Scientist: The target is a DUF6894 domain-containing protein from an unclassified Sphingomonas, or possibly one domain of it.

Its sequence is: MTIYFFNIIEGDEYISDLEGIDCSDLAAVQKAAIAGASGLIAEAMKKGEQDYRGRFEVADERGATVLSLAFACPITIKIIPPLAKES

The starting nanobody, numbered sequentially along the chain, is: QVQLQESGGGLEQPGGSLRLSCATSGVTSGILALGWYRQAPGKQRELVATFKGIRNIDYADFVEGRFTISRDNAKNTVYLQMNGLRPEDTAVYYCHARRLNFEKYSVEHYWGQGTQVTVSS

Co-folded model of the target and the binder:
Amino acid sequence: MTIYFFNIIEGDEYISDLEGIDCSDLAAVQKAAIAGASGLIAEAMKKGEQDYRGRFEVADERGATVLSLAFACPITIKIIPPLAKES
Amino acid sequence: QVQLQESGGGLEQPGGSLRLSCATSGVTSGILALGWYRQAPGKQRELVATFKGIRNIDYADFVEGRFTISRDNAKNTVYLQMNGLRPEDTAVYYCHARRLNFEKYSVEHYWGQGTQVTVSS
């Protein structure tokens, strides 16, 4: 288990991970970054945003980047009219 | 689970000062933002000032340089120094945290109970 810092670039904002997360290996780091991205996208959808884009820059305790994961998600929600009666 | 406890509110005269404190406890991993919102009666809750990460700070335009947000990481506490208070600053002030929960794949928003700030002559 090693501590990794999941820093986020969100728009023009660089957000440093203050505490870090214990992960067993780099596969676990990738899985956590993907999970984090899904959470950020879900928040954007709940707020009614039409897209969300971001990037993780995951660093080890030495500050070395071990994963850079970019994501972008267009969000479209449309109300579909009820089915019309056939005539 | 992030727990937020505000203190430091009260009654002041126009032009006066107050310092609000917010103690944080519980799980602090994944914190994306930590700061202050306010809500006056009959109005929507609005941003006052917030940290985004370690050094980035957003202030609302109405702050106009009168308020300063700061933090003491050794005490797990964020502060709002409020100077030049005006009657329109009267509101309940809430500490707020935005946290990414990697276990639940969700962004969570945490709010304190609020502290009343009242500015009147």

Colleague: All the structures and effects on binding here are computed predictions, not measurements.

Scientist: What do V107L and H109D do in the binder's CDR3?

Colleague: They are predicted to impair binding severely. In the starting design, our reference, V107 rests against target L40 and E43, and H109 hydrogen-bonds to E43. The candidate has no reliable docked position. Aspartate may repel E43, but the longer leucine could also contribute.

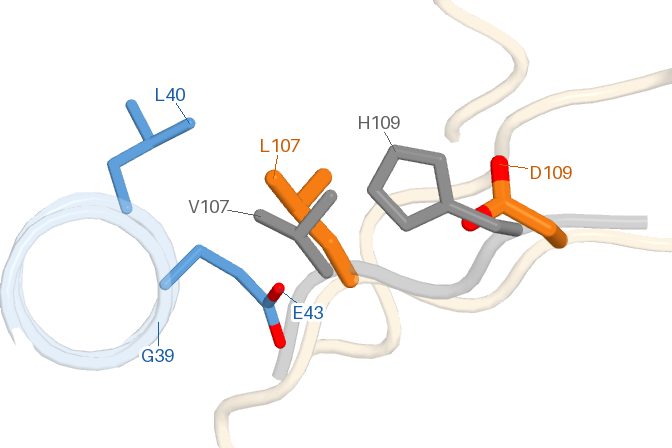
V107L and H109D near target G39, L40 and E43, with old side chains gray, new ones orange and target residues blue. Dashes in these pictures mark polar contacts in a single prediction; the text counts only contacts that most of the models share.

Scientist: What about N56M in CDR2 with Y105F in CDR3?

Colleague: The pair is predicted to be harmless, with no gain, so the reference stays. Methionine trades N56's hydrogen bonds to target E13 and the Y14 backbone for packing on E13. Phenylalanine touches target A35 as tyrosine does, suggesting that these polar groups are dispensable.

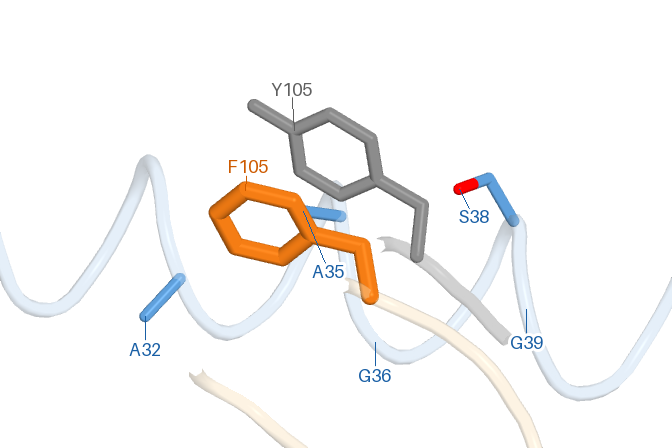
Y105F beside target A35 and its helical neighbors.

Scientist: And T28L in CDR1 with N56S?

Colleague: Predicted affinity is essentially unchanged, and neither is kept. Leucine lacks T28's hydroxyl, but packs against target E19 and hydrogen-bonds to it through the binder's backbone. Serine bonds to target E13 while losing Y14. Both sites seem to accept alternative contacts.

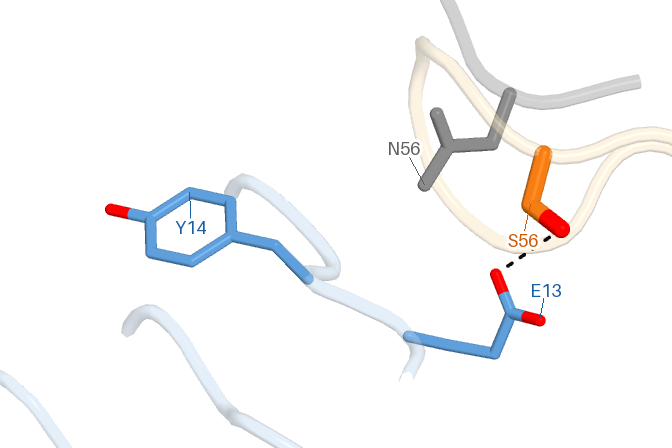
N56S with target E13 and Y14.

Scientist: How does a candidate with I54A in CDR2 and K104G in CDR3 fare?

Colleague: Predicted affinity increases greatly, and it becomes the reference. I54 lies against target S16 and L18; alanine keeps L18 and adds a hydrogen bond from its backbone to S16. Binder L32 now meets target I15, and binder K52 gains a salt bridge to E13, although N56 loses its bond there.

A smaller side chain may let CDR2 settle closer. Position 104 has no steady contact either way, but glycine could alter CDR3's shape, so neither replacement gets sole credit.

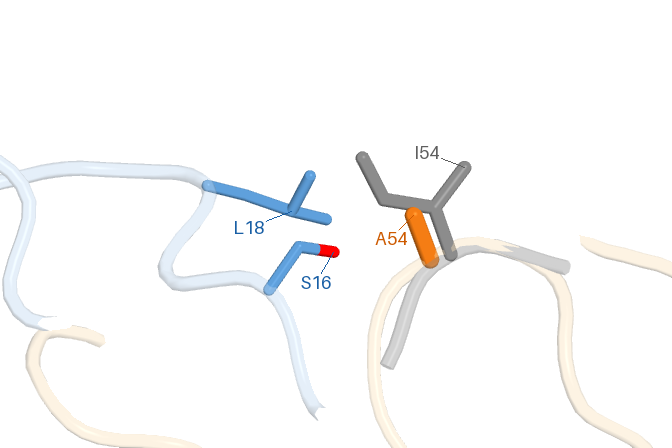
I54A with target S16 and L18.

Scientist: What happens with Y105W?

Colleague: It is expected to hurt, so tyrosine stays. The larger ring reaches beyond target A35 to I21, A32 and G36, which binder F102 already contacts. Meanwhile, binder T28 loses its bond to E19, A54 leaves S16 and L18, and R98 approaches the similarly charged target K47. The added bulk may shift the whole nanobody.

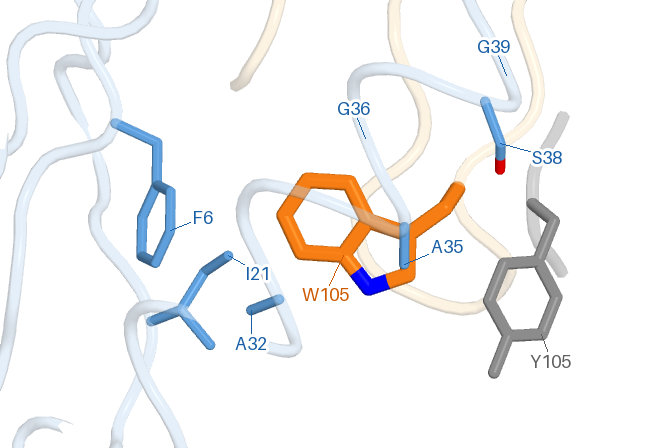
Y105W with target I21, A32, A35, G36 and nearby residues.

Scientist: And S106Q, next door?

Colleague: That is predicted to be harmful and is dropped. Serine and glutamine both merely graze target G39. The bond from binder A54 to target S16 disappears, but the local contacts do not explain why.

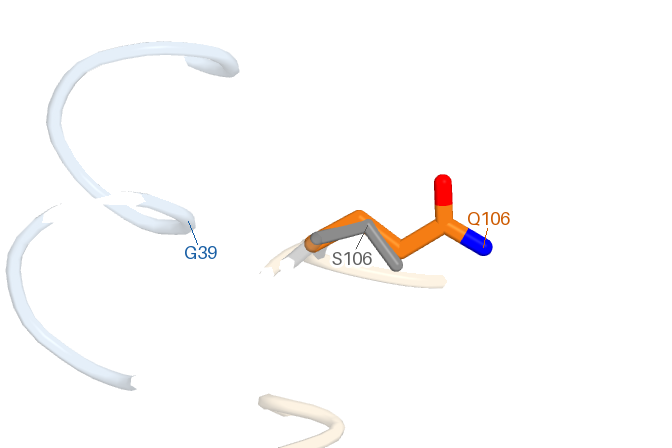
S106Q near target G39.

Scientist: Suppose A54I is combined with H109D?

Colleague: Predicted affinity decreases sharply. Isoleucine touches target S16 but loses alanine's backbone bond and its contact with L18. Aspartate gives up histidine's bond to target E43, and binder R98 loses its salt bridge to E10. Both CDR2 and CDR3 are disturbed, so the blame cannot be divided. The reference stands.

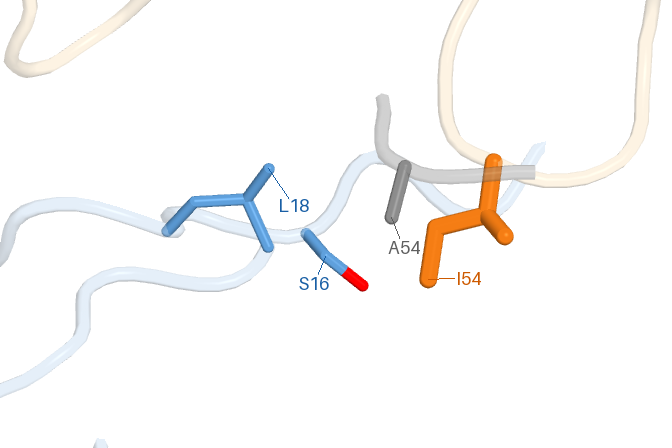
A54I beside target S16 and L18.

Scientist: What about A54I with R98L and V107L?

Colleague: This candidate is expected to reduce affinity drastically and is discarded. No dependable pose emerges. In the reference, binder A54 holds target S16 and L18, R98 pairs with E10 and E43, and V107 lies on L40 and E43. Removing a positive charge from an acidic patch is one plausible cause among three replacements.

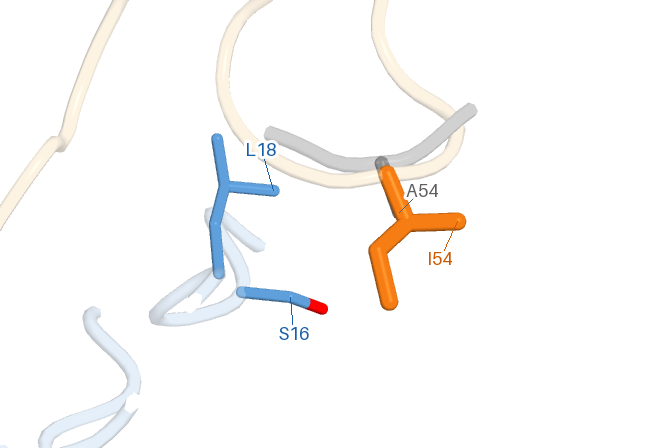
A54I shown against target S16 and L18.

Scientist: How do L100A and Y105V affect CDR3?

Colleague: They are predicted to impair binding heavily, and neither is retained. L100 covers target G36, G39, L40 and F56, whereas alanine only brushes L40. Valine at 105 contacts target S38 instead of A35. Binder A54 also leaves S16 and L18. Shrinking both side chains probably leaves the helix poorly covered.

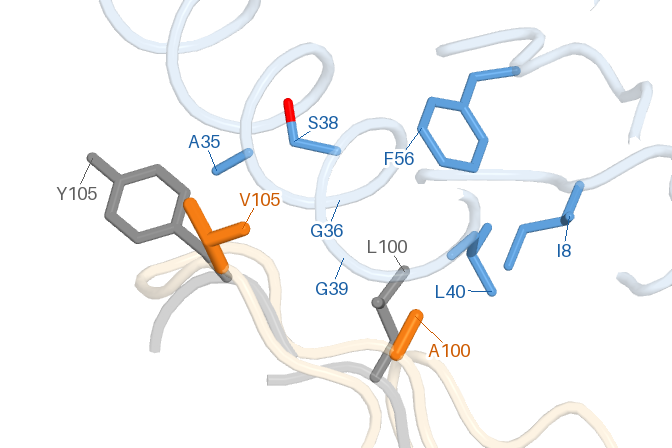
L100A and Y105V with target A35, G36, S38, G39, L40 and F56.

Scientist: And L100V alone?

Colleague: It is expected to hurt, so leucine remains. Valine keeps target G36 and L40 but misses G39 and F56, and binder S29 loses its backbone bond to E19. Being hydrophobic seems insufficient here: the target's glycines leave space that leucine's extra length can fill.

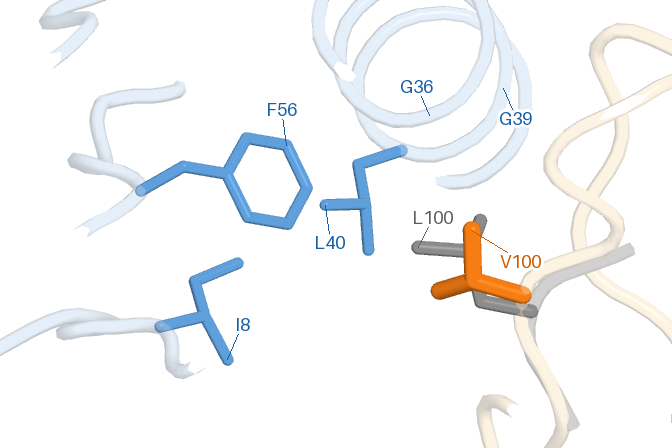
L100V with target I8, G36, G39, L40 and F56.

Scientist: What does F102Y do?

Colleague: It is predicted to improve binding and joins the reference. Both rings sit against target F6, I21, A32, G36 and F56, where helix meets sheet. Tyrosine preserves that aromatic fit, but no hydrogen bond appears for its hydroxyl, so the contacts leave the gain unexplained.

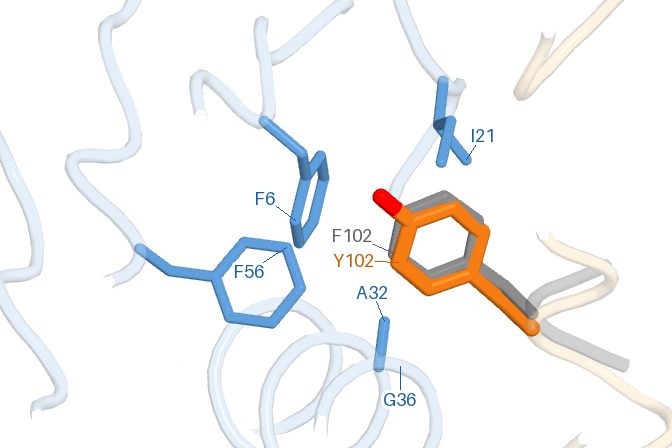
F102Y among target F6, I21, A32, G36 and F56.

Scientist: What about R55K, N56L and D58K together in CDR2?

Colleague: They are expected to enhance affinity, and all three enter the reference. K58 forms a salt bridge with target E13, where aspartate has no steady contact. L56 exchanges the bond to the target's Y14 backbone for packing on E13, and K55 skims S16, while arginine has no stable partner.

Binder A54 also gains a backbone-to-backbone bond with S16, and framework N73 reaches target L18, though binder S29 loses its bond to E19. The charge reversal is an appealing explanation, but it is not isolated.

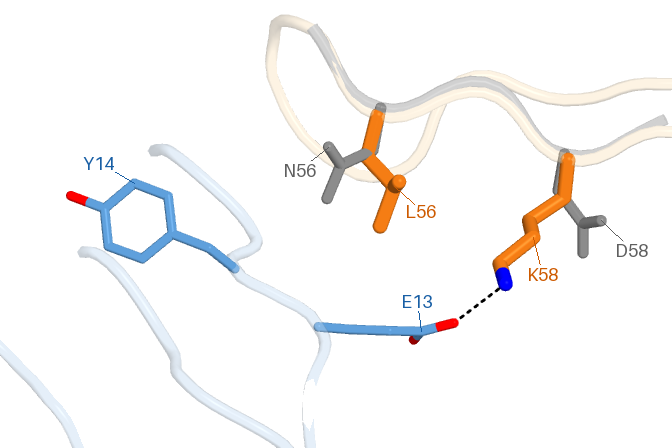
N56L and D58K with target E13 and Y14.

Scientist: And a candidate carrying L100V, Y102N and S106T?

Colleague: Predicted affinity decreases steeply, and the reference holds. The candidate cannot be placed with confidence. Binder S106 only grazes target G39, but L100 and Y102 cover the hydrophobic patch. Valine is already unfavorable alone, and small, polar asparagine probably cannot substitute for a ring against target F6 and F56.

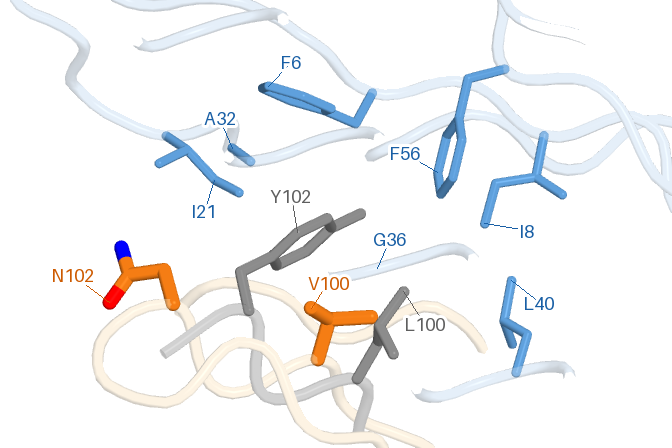
Y102N and L100V with target F6, I21, G36, L40, F56 and their neighbors.

Scientist: What does Y105F do by itself?

Colleague: It is predicted to be neutral, and tyrosine stays. Either ring lies on target A35, so the hydroxyl appears to add little. Given the tryptophan result, ring size seems to matter more.

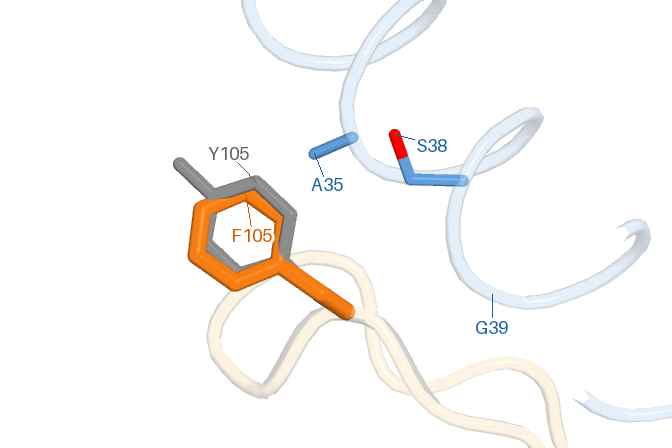
Y105F with target A35, S38 and G39.

Scientist: How about G53L in CDR2?

Colleague: It is expected to hurt badly and is set aside. Glycine lightly touches target I15 and S16, while leucine packs against S16 and L18. However, binder A54 loses its hydrogen bonds to S16, and L32 loses target I8. The new side chain probably props the loop away from the target.

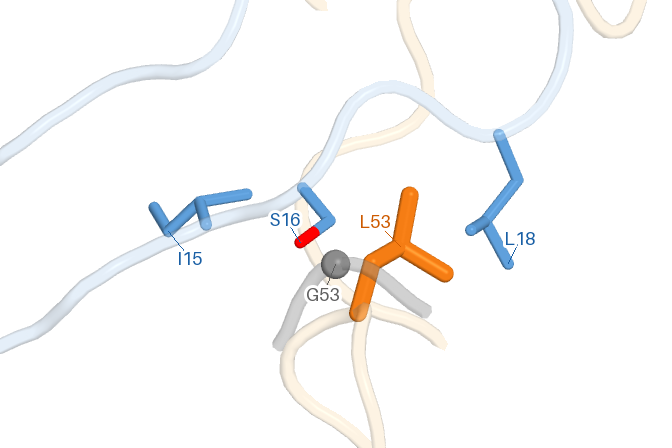
G53L with target I15, S16 and L18.

Scientist: What happens with R98L, Y102F and V107L?

Colleague: The combination is predicted to be very harmful, so nothing carries forward. Leucine at 98 loses the salt bridge to target E43 and finds no other partner. F102 keeps most of tyrosine's contacts but not target F56, while L107 still meets L40 and E43. The missing charge is a likely cause, though Y102F also undoes an earlier gain.

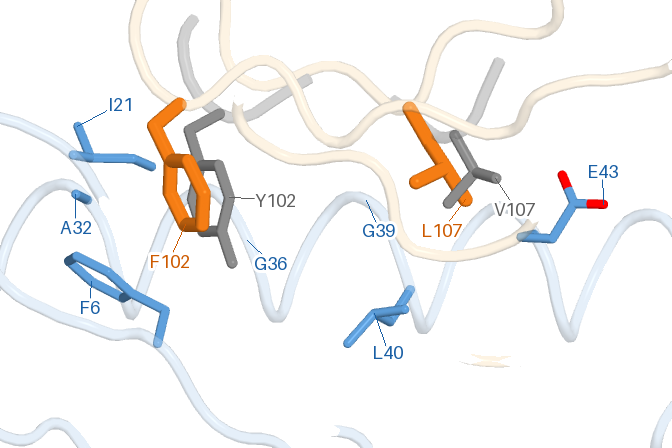
Y102F and V107L with target F6, I21, A32, G36, L40 and E43.

Scientist: And V107H with H109N?

Colleague: Predicted affinity decreases markedly, leaving the reference in place. H107 hydrogen-bonds to target E43 and packs against it, but gives up valine's contact with L40. N109 loses histidine's bond to E43. A bond from another position apparently cannot make up for the original arrangement.

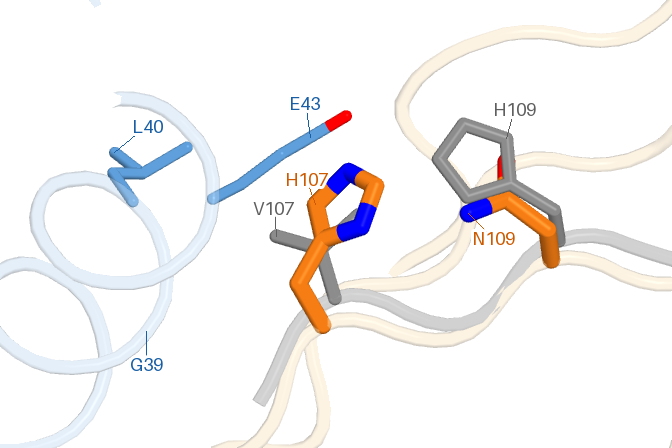
V107H and H109N with target G39, L40 and E43.

Scientist: What about R98Q and L100F?

Colleague: They are expected to reduce affinity severely and are not kept. There is no trustworthy pose to inspect. Glutamine cannot reproduce R98's salt bridge to target E43, and phenylalanine may be too bulky where L100 fits against G36, G39 and L40. Either could be responsible.

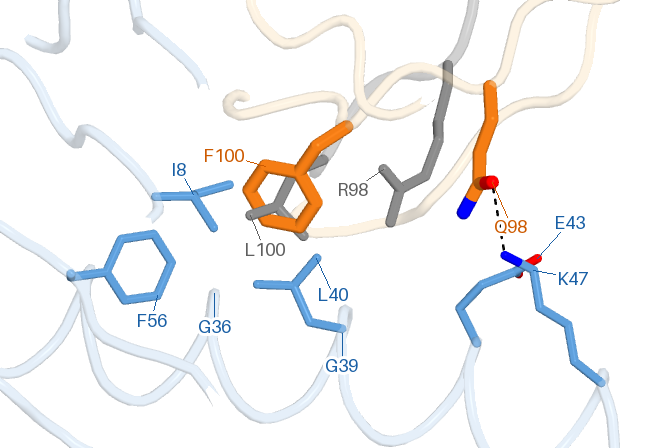
L100F and R98Q with target G36, G39, L40, E43 and surrounding residues.

Scientist: How do G53A and L56G fare?

Colleague: They are predicted to impair binding greatly and are dropped. Alanine presses on target I15, which G53 only skims, and glycine loses L56's packing on E13. As with G53L, binder A54 loses its bonds to S16 and L32 loses I8. That repetition suggests even a methyl group crowds position 53, although L56G may contribute.

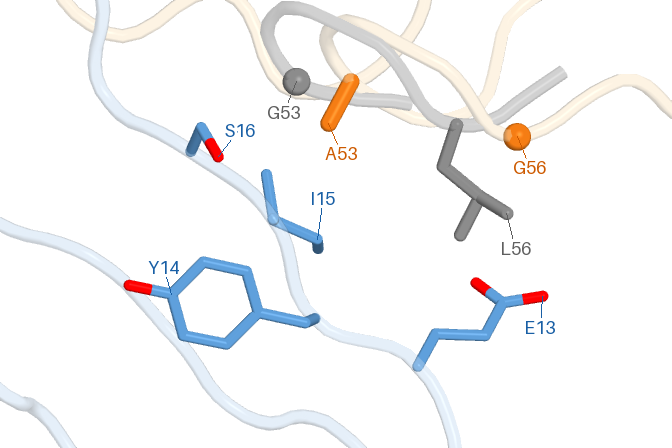
G53A and L56G with target E13, Y14, I15 and S16.

Scientist: Which design is best overall?

Colleague: The reference carrying I54A, R55K, N56L, D58K, F102Y and K104G. It is predicted to bind far better than the start, with a confidently modelled interface.

Its sequence is: QVQLQESGGGLEQPGGSLRLSCATSGVTSGILALGWYRQAPGKQRELVATFKGAKLIKYADFVEGRFTISRDNAKNTVYLQMNGLRPEDTAVYYCHARRLNYEGYSVEHYWGQGTQVTVSS

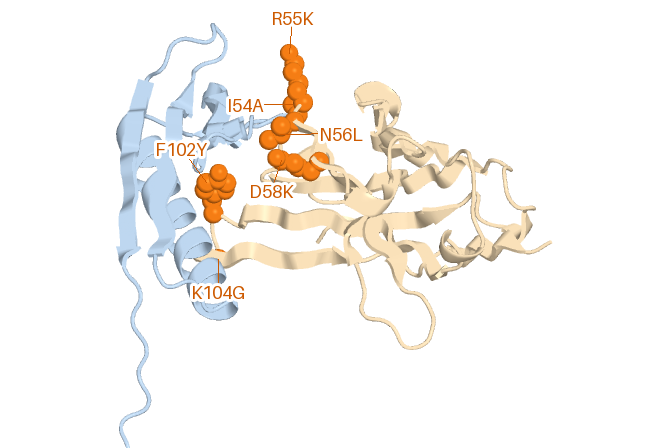
The final complex, with the target pale blue, the binder pale orange and side chains that differ from the start as orange spheres.

Scientist: So what does this target want from a binder?

Colleague: The predictions favor well-fitted hydrophobic side chains in CDR3: leucine at 100 against target G36, G39 and L40, tyrosine at 102 against F6, I21 and F56, and tyrosine or phenylalanine at 105 on A35. They favor keeping binder R98, V107 and H109 around target E43, although those are only ever replaced in combinations.

In CDR2, they favor glycine at 53 and alanine at 54, which seem to let the backbone reach target S16, with K52, L56 and K58 around the acidic E13. Binder T28 and L32 add support at target E19 and I15.

They disfavor a side chain at 53, shortening 100, tryptophan at 105, glutamine at 106, and combinations that remove positive charge or add negative charge near E43. Extra local contacts appear to be a poor trade when CDR2 loses its backbone bonds.